The target was an SH3 domain-containing protein, or possibly a single domain of it, and the binder was a nanobody.

Target sequence: MRSVVWGRGAVVAALSAGALALATGSASAAAAIPVTTDFGPSVYRTAHTRDGKVGVLDLRAGDSIVADCWDRGDNINNRGNVWYHTLSERYGTSIGQELFVEGWTYGAYIDGNQAFHEGTVPEC

Starting nanobody: QLQLVESGGGLVQAGGSLRLSCTASGSTYALGWFRQGPGKEREFVAVINTATGSTYYVDSVKGRFTISRDNAKNTLYLQMNSLKSEDTAVYYCAALQYDVEWVFYWGKGTRVTVSS

Predicted complex (target, then binder):
């Protein structure tokens, strides 16, 4: 058994012979995704803009989100249908706060879908 | 030029309440409160989006402070309840605008002292 990806330490583990897979699939961690566009995206309640915003301020280049997966939603201005499931907004260039909200941000307006293309977050 | 005038600061005992006011002379994207305690950097307290009315608070004041706005008077409020000594600070009203970048407009501040 691998010790829990602990950065280390001199863990002299007594390994069991069990065929234990890494829990990487169930430990899919949230990732910080930088905002690299100037569209001013916000966090929505769902991946459909008609259901309204839950974010307080619009994001700007230099801000970031924390997201754990992506899914399909509205296609805004023909820029695709990729949305990031968002757990927080980090307003590094404005109020200097991380706002914990749960919702959805439009990937094209966050980073041009770069995190989606790079596989930074899995499909929900 | 956007002008911000705060009032309502004062001396209050711990557990007490104060209401701060800030009159803004123009429209903004968001309005907020920041504070600067003795020997500390200015820190965020609360913000309200002027179009949607959405609010956010720093964790240390959640449940105790309420930000609100009277559109007819163009006045921002901060209701501060259950005050603690760590709330002692100069409180600044801020107007936040965004064009190419964030632009902040600041009031002169109003002092709040919470005696233990």
């Amino acid at each position: 058994m691998r010790s829990v990806v602990w950065g280390r330490g001199a863990v002299v583990a007594a390994l069991s012979a069990g065929a234990l897979a890494l829990a990487t699939g169930s430990a899919s961690a949230a990732a910080a995704i930088p905002v690299t566009t100037d569209f001013g995206p916000s966090v929505y309640r769902t991946a459909h803009t008609r259901d309204g915003k839950v974010g307080v301020l619009d994001l700007r280049a230099g801000d970031s989100i924390v997201a754990d997966c992506w899914d399909r939603g509205d296609n805004i201005n023909n820029r695709g249908n990729v949305w990031y499931h968002t757990l927080s907004e980090r307003y590094g260039t404005s109020i200097g706060q991380e706002l914990f909200v749960e919702g959805w941000t439009y990937g094209a307006y966050i980073d041009g879908n770069q995190a989606f293309h790079e596989g930074t977050v899995p499909e929900c | 030029q956007l002008q911000l005038v705060e009032s309502g600061g004062g001396l209050v005992q711990a557990g007490g309440s104060l209401r701060l006011s800030c009159t803004a002379s123009g429209s903004t994207y968001a309005l907020g409160w920041f504070r600067q305690g003795p020997g500390k950097e200015r820190e965020f307290v609360a913000v309200i989006n002027t179009a949607t009315g959405s609010t956010y608070y720093v964790d240390s004041v959640k449940g105790r402070f309420t930000i609100s706005r009277d559109n007819a008077k163009n006045t921002l409020y901060l209701q501060m309840n259950s005050l603690k000594s760590e709330d002692t600070a100069v409180y600044y009203c801020a107007a936040l605008q965004y064009d190419v970048e964030w632009v902040f407009y600041w009031g002169k501040g109003t002092r709040v002292t919470v005696s233990s």

The site comprised target loop residues from K53 to R60 and a stretch of loop and strand from T93 to V101, offering hydrophobic side chains beside accessible backbone. Numbering is sequential along each chain and follows no antibody scheme. All structures and effects on binding were computational predictions, with nothing measured.

## Variant 1

Mutating the binder from N to R at position 49, Y to W at 98 and W to M at 102 had a strongly unfavorable predicted effect relative to the start. No reliable pose emerged. N49 had hydrogen-bonded to the backbone of target V56 and both aromatics had rested against target R60, so several contacts were at risk.

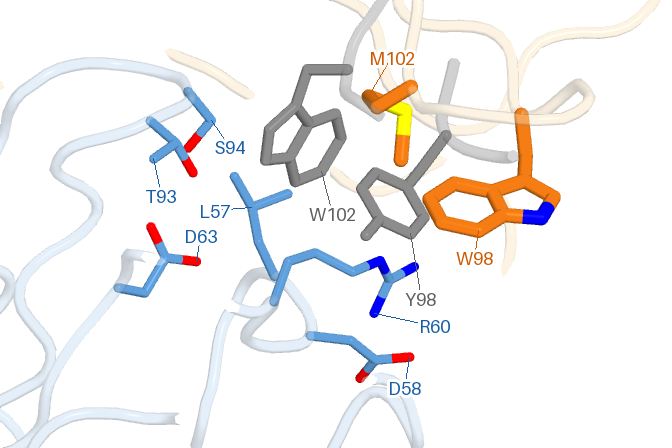
W102M and Y98W overlaid on the earlier pose near target L57 and R60, with old side chains gray, new ones orange and target residues blue. The close-ups each come from a single predicted structure, whose polar contacts are dashed; some don't hold up in repeat predictions, and the text doesn't count them.

## Variant 2

With Y to W at position 29, Y to E at 98 and W to D at 102, the modelled interaction was far weaker than the starting one. Two acids might have suited target R60, but the binder could not be placed with confidence, leaving the cause open.

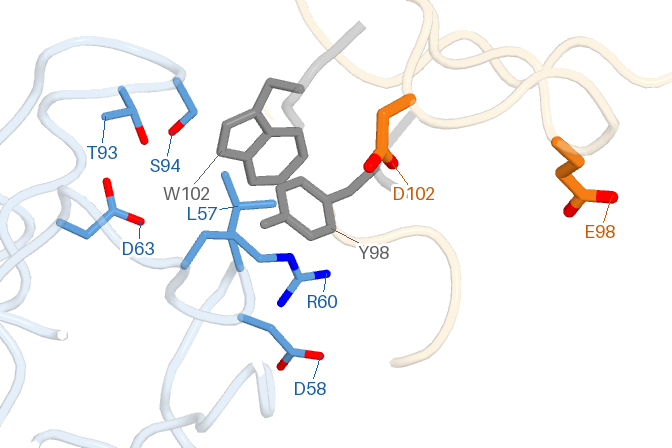
W102D and Y98E overlaid on the earlier pose near target D58, R60 and T93.

## Variant 3

S to N at position 54, E to Y at 101 and W to D at 102 stabilized the predicted complex, and all were carried forward. In a shifted pose, N54 hydrogen-bonded to the backbone of target K53 and G55, where serine had simply leaned on target V56. Y101 lay against target R60, which binder Y98 released. D102 traded tryptophan's broad packing for a salt bridge to that arginine and a hydrogen bond to target T93. Any of these could have helped.

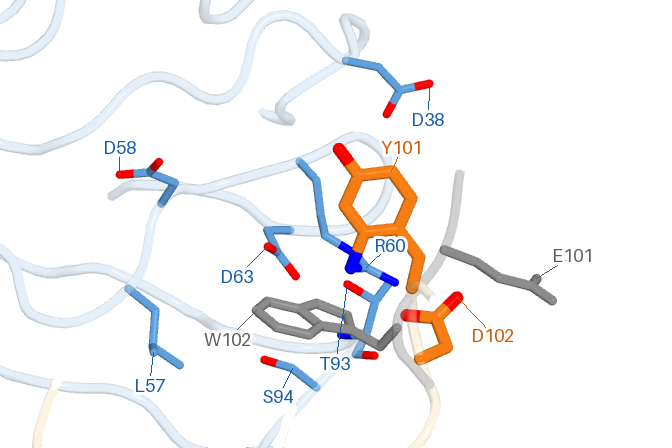
W102D and E101Y beside target R60, T93 and S94.

## Variant 4

Carrying Y to I at position 29, D to G at 99 and V to S at 103, the binder was expected to underperform the best design so far. Y29 had packed against target L57 and hydrogen-bonded to the D58 backbone; isoleucine, shorter and without a hydroxyl, did neither. The other two positions made no lasting contact.

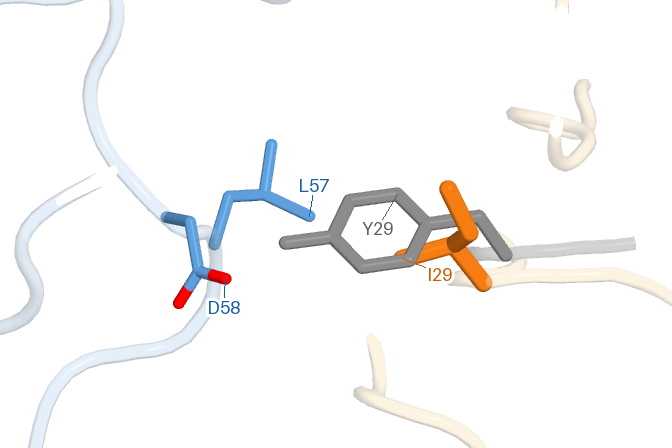
Y29I beside target L57 and D58.

## Variant 5

The computed effect of Y to I at position 29 with A to V at 30 was strongly unfavorable. No dependable pose remained. A30 had only grazed target L57, and a branched neighbor may have compounded the loss of tyrosine.

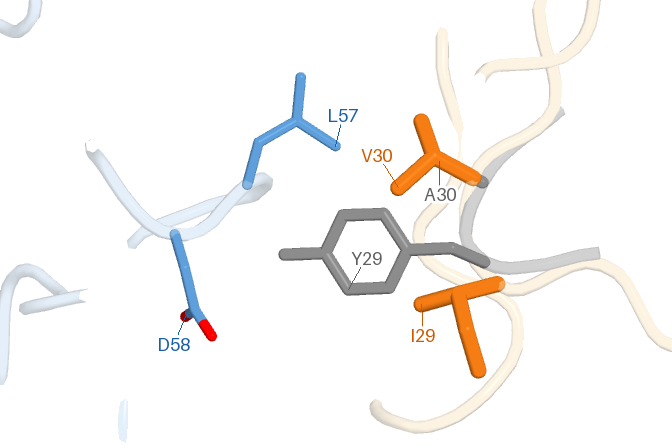
Y29I and A30V overlaid on the earlier pose near target L57 and D58.

## Variant 6

With D to G at position 99 and V to S at 103, the interaction kept about the same predicted strength, and neither mutation was adopted. G99 gained a backbone hydrogen bond to target R60 without evident benefit. This pointed to the Y29 mutation as the liability in variant 4.

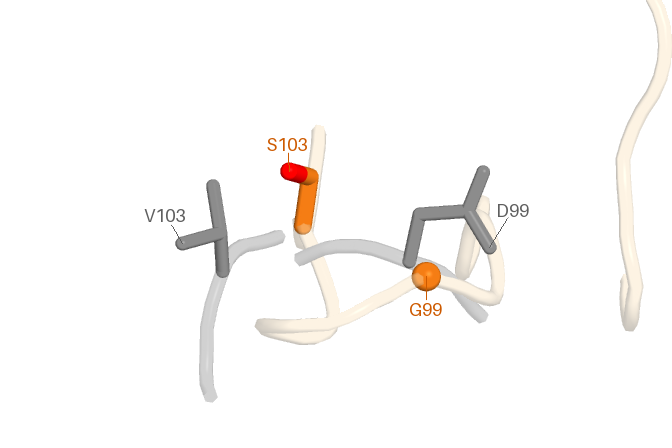
D99G and V103S, with no target residue near enough to draw.

## Variant 7

N to H at position 54, L to F at 96 and Y to N at 98 greatly destabilized the modelled complex, leaving its pose uncertain. Histidine may have failed to reproduce asparagine's backbone bonds, or phenylalanine may have crowded target L57 and S94, where leucine had fitted.

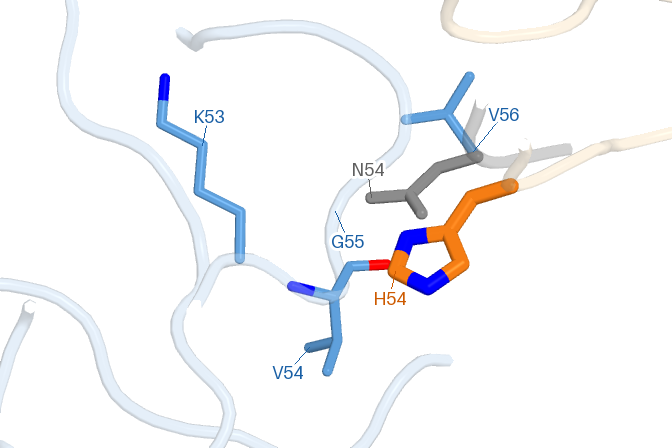
N54H beside target K53 through V56.

## Variant 8

A binder with Y to I at position 29, A to V at 30 and Y to R at 101 was predicted to fall far behind the best design so far. It found no convincing pose. Arginine near target R60 could be repulsive, but the other two mutations had already failed without it.

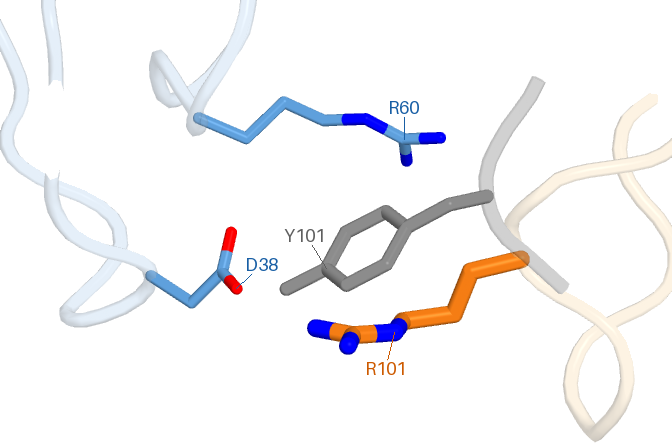
Y101R overlaid on the earlier pose near target D38 and R60.

## Variant 9

For A to I at position 30, V to F at 47 and N to F at 54, the predicted effect was strongly unfavorable. The binder docked differently: F47 met target F100 and E102 instead of V56, and F54 met target H85, L87 and E102. The new packing apparently could not replace the original fit and its backbone bonds.

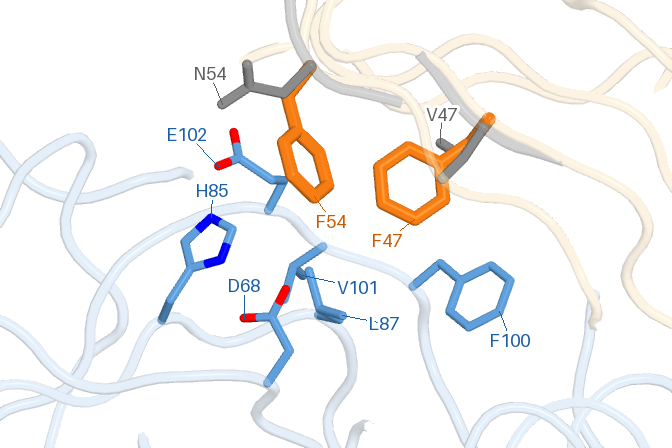
N54F and V47F near target H85, L87, F100 and E102, with the old binder overlaid on the new pose.

## Variant 10

With D to P at position 102 and F to L at 104, the modelled interaction gained strength, making this the best design so far. Proline gave up the salt bridge but nestled against target R60, T93 and S94. Leucine kept target I95, a natural aliphatic partner, while releasing S94. Their contributions could not be separated.

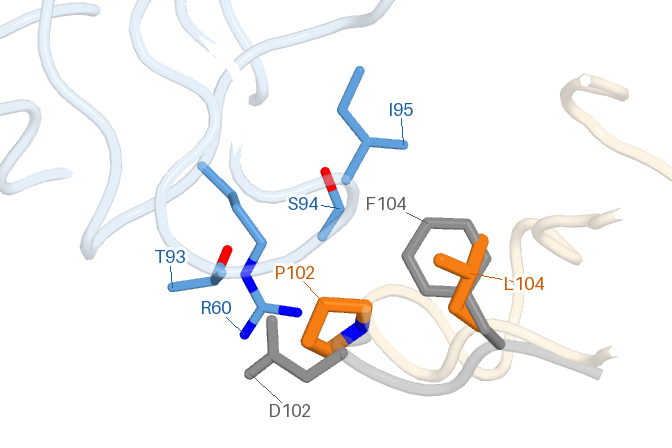
D102P and F104L beside target R60 and T93 through I95.

## Variant 11

L to M at position 31, A to D at 51 and P to D at 102 further stabilized the predicted complex, and all were kept. Positions 31 and 51 had no persistent target contact before or after, and the restored aspartate only brushed target R60 and T93. The contacts did not explain the gain.

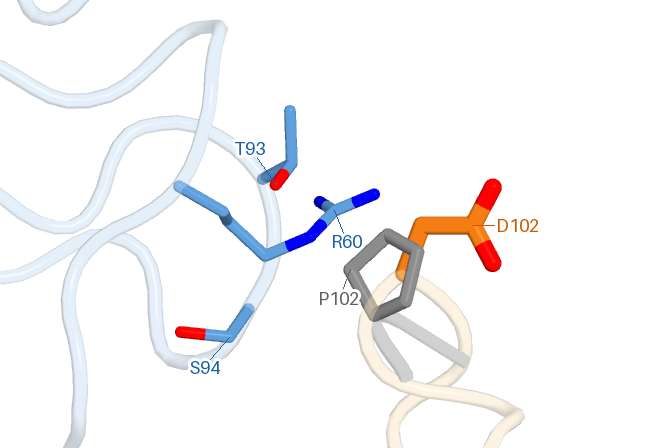
P102D beside target R60, T93 and S94.

## Variant 12

With A to D at position 30 and D to S at 102, the binder was expected to do far worse than the best design so far. D30 pressed against target L57, while binder Y29 lost both its packing and its hydrogen bond. S102 stayed marginal. A charge beside the leucine may have dislodged the tyrosine.

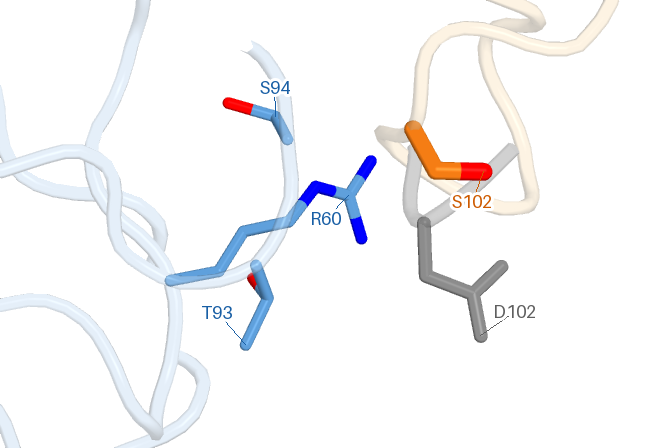
D102S beside target R60, T93 and S94.

## Variant 13

The computed effect of N to G at position 49, Y to F at 56 and L to V at 104 was strongly unfavorable. Glycine lost the hydrogen bond to the backbone of target V56. Phenylalanine preserved the ring's packing but lost the bond to target F100, and V104 met target S94 instead of I95. The missing polar groups were plausible culprits.

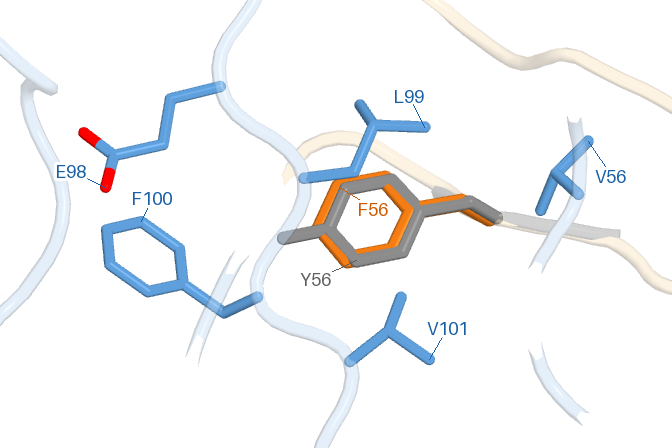
Y56F beside target L99, F100 and V101.

## Variant 14

With N to S at position 54 and Y to S at 101, the predicted interaction lost strength. S54 still touched target V56 but seemed too short to bond to K53 and G55. S101 replaced ring packing against target R60 with a hydrogen bond, which did not rescue the variant.

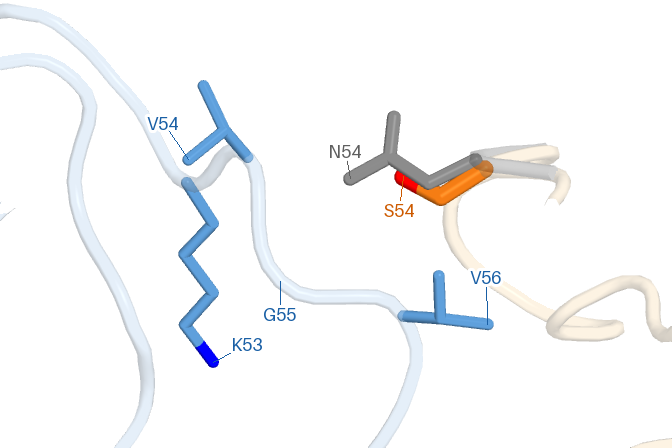
N54S beside target K53 through V56.

## Variant 15

N to M at position 54 and Y to F at 56 greatly destabilized the modelled complex. The pose shifted, with M54 against target V54 and G55, and F56 against target Q97 and L99. Both positions lost their bonds to the target backbone, suggesting that hydrophobic contact alone was insufficient here.

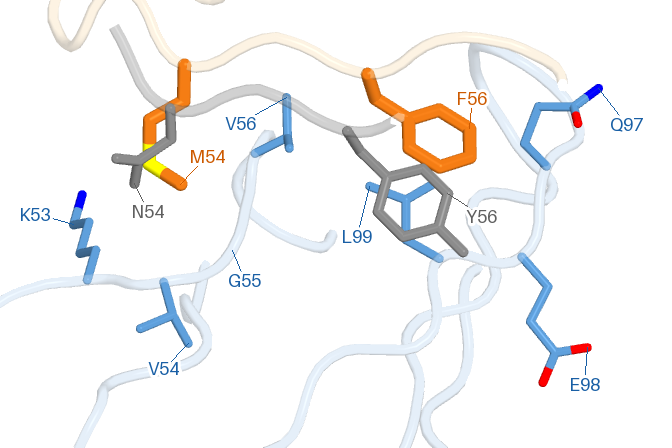
Y56F and N54M beside target V54, G55, Q97 and L99.

## Variant 16

Carrying Y to W at position 29 and L to F at 104, the binder was predicted to underperform the best design so far. Tryptophan covered target L57 and D58 without tyrosine's hydrogen bond. F104 reached target S94 as well as I95, while binder L96 lost its hold on that serine. Extra bulk apparently did not repay these losses.

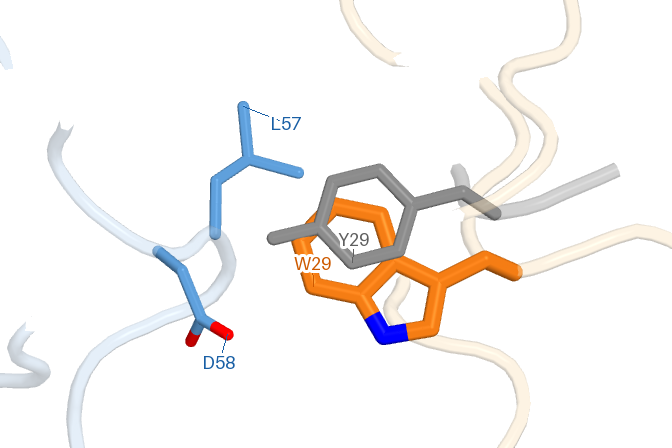
Y29W beside target L57 and D58.

## Variant 17

N to S at position 54, L to V at 96 and L to F at 104 had a strongly unfavorable predicted effect. In a shifted pose, S54 lacked the backbone bonds and the shorter V96 left target L57 and S94. F104 spread across target W6, S94 and I95, evidently without compensating.

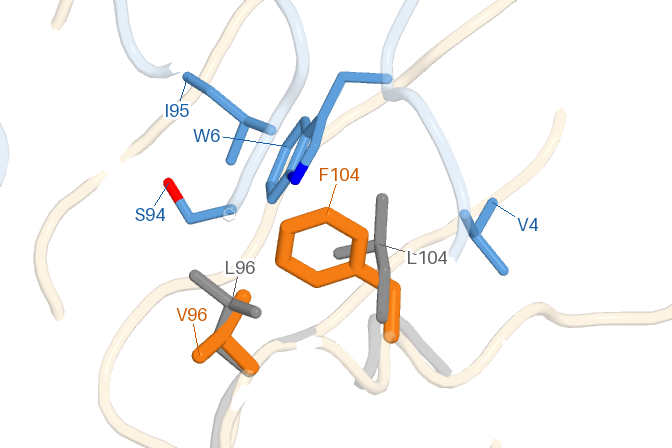
L104F and L96V near target W6, S94 and I95, with the old binder overlaid on the new pose.

## The resulting design

Variant 11 was the best overall, with a confidently modelled interface and far better predicted binding than the start. It differed from the start in carrying M31, D51, N54, Y101, D102 and L104.

Final sequence: QLQLVESGGGLVQAGGSLRLSCTASGSTYAMGWFRQGPGKEREFVAVINTDTGNTYYVDSVKGRFTISRDNAKNTLYLQMNSLKSEDTAVYYCAALQYDVYDVLYWGKGTRVTVSS

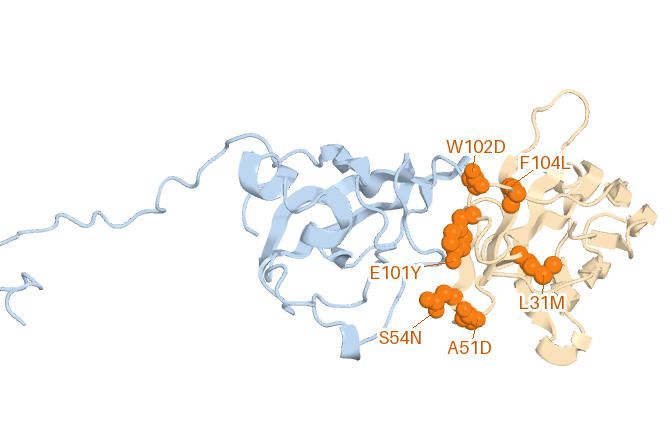
The whole final complex, with the target pale blue, the binder pale orange and side chains that differ from the start as orange spheres.

The predictions favored binder side chains that both packed and hydrogen-bonded to the target's backbone: tyrosines at 29 and 56, bonding to target D58 and F100, and asparagines at 49 and 54, bonding to the target loop from K53 to V56. Around them, aliphatic V47, L96 and L104 met target V56, L57 and I95 respectively, while binder F44 covered target Q97 and L99, and binder Y101 lay against target R60. Position 102 accommodated aspartate or proline, so a salt bridge appeared optional.

The predictions disfavored variants that removed those hydroxyls and amides, enlarged binder A30, or put bulkier rings at binder positions 47, 96 or 104. Because mutations came in groups, these preferences remained inferences, with tyrosine at 29 the most directly supported.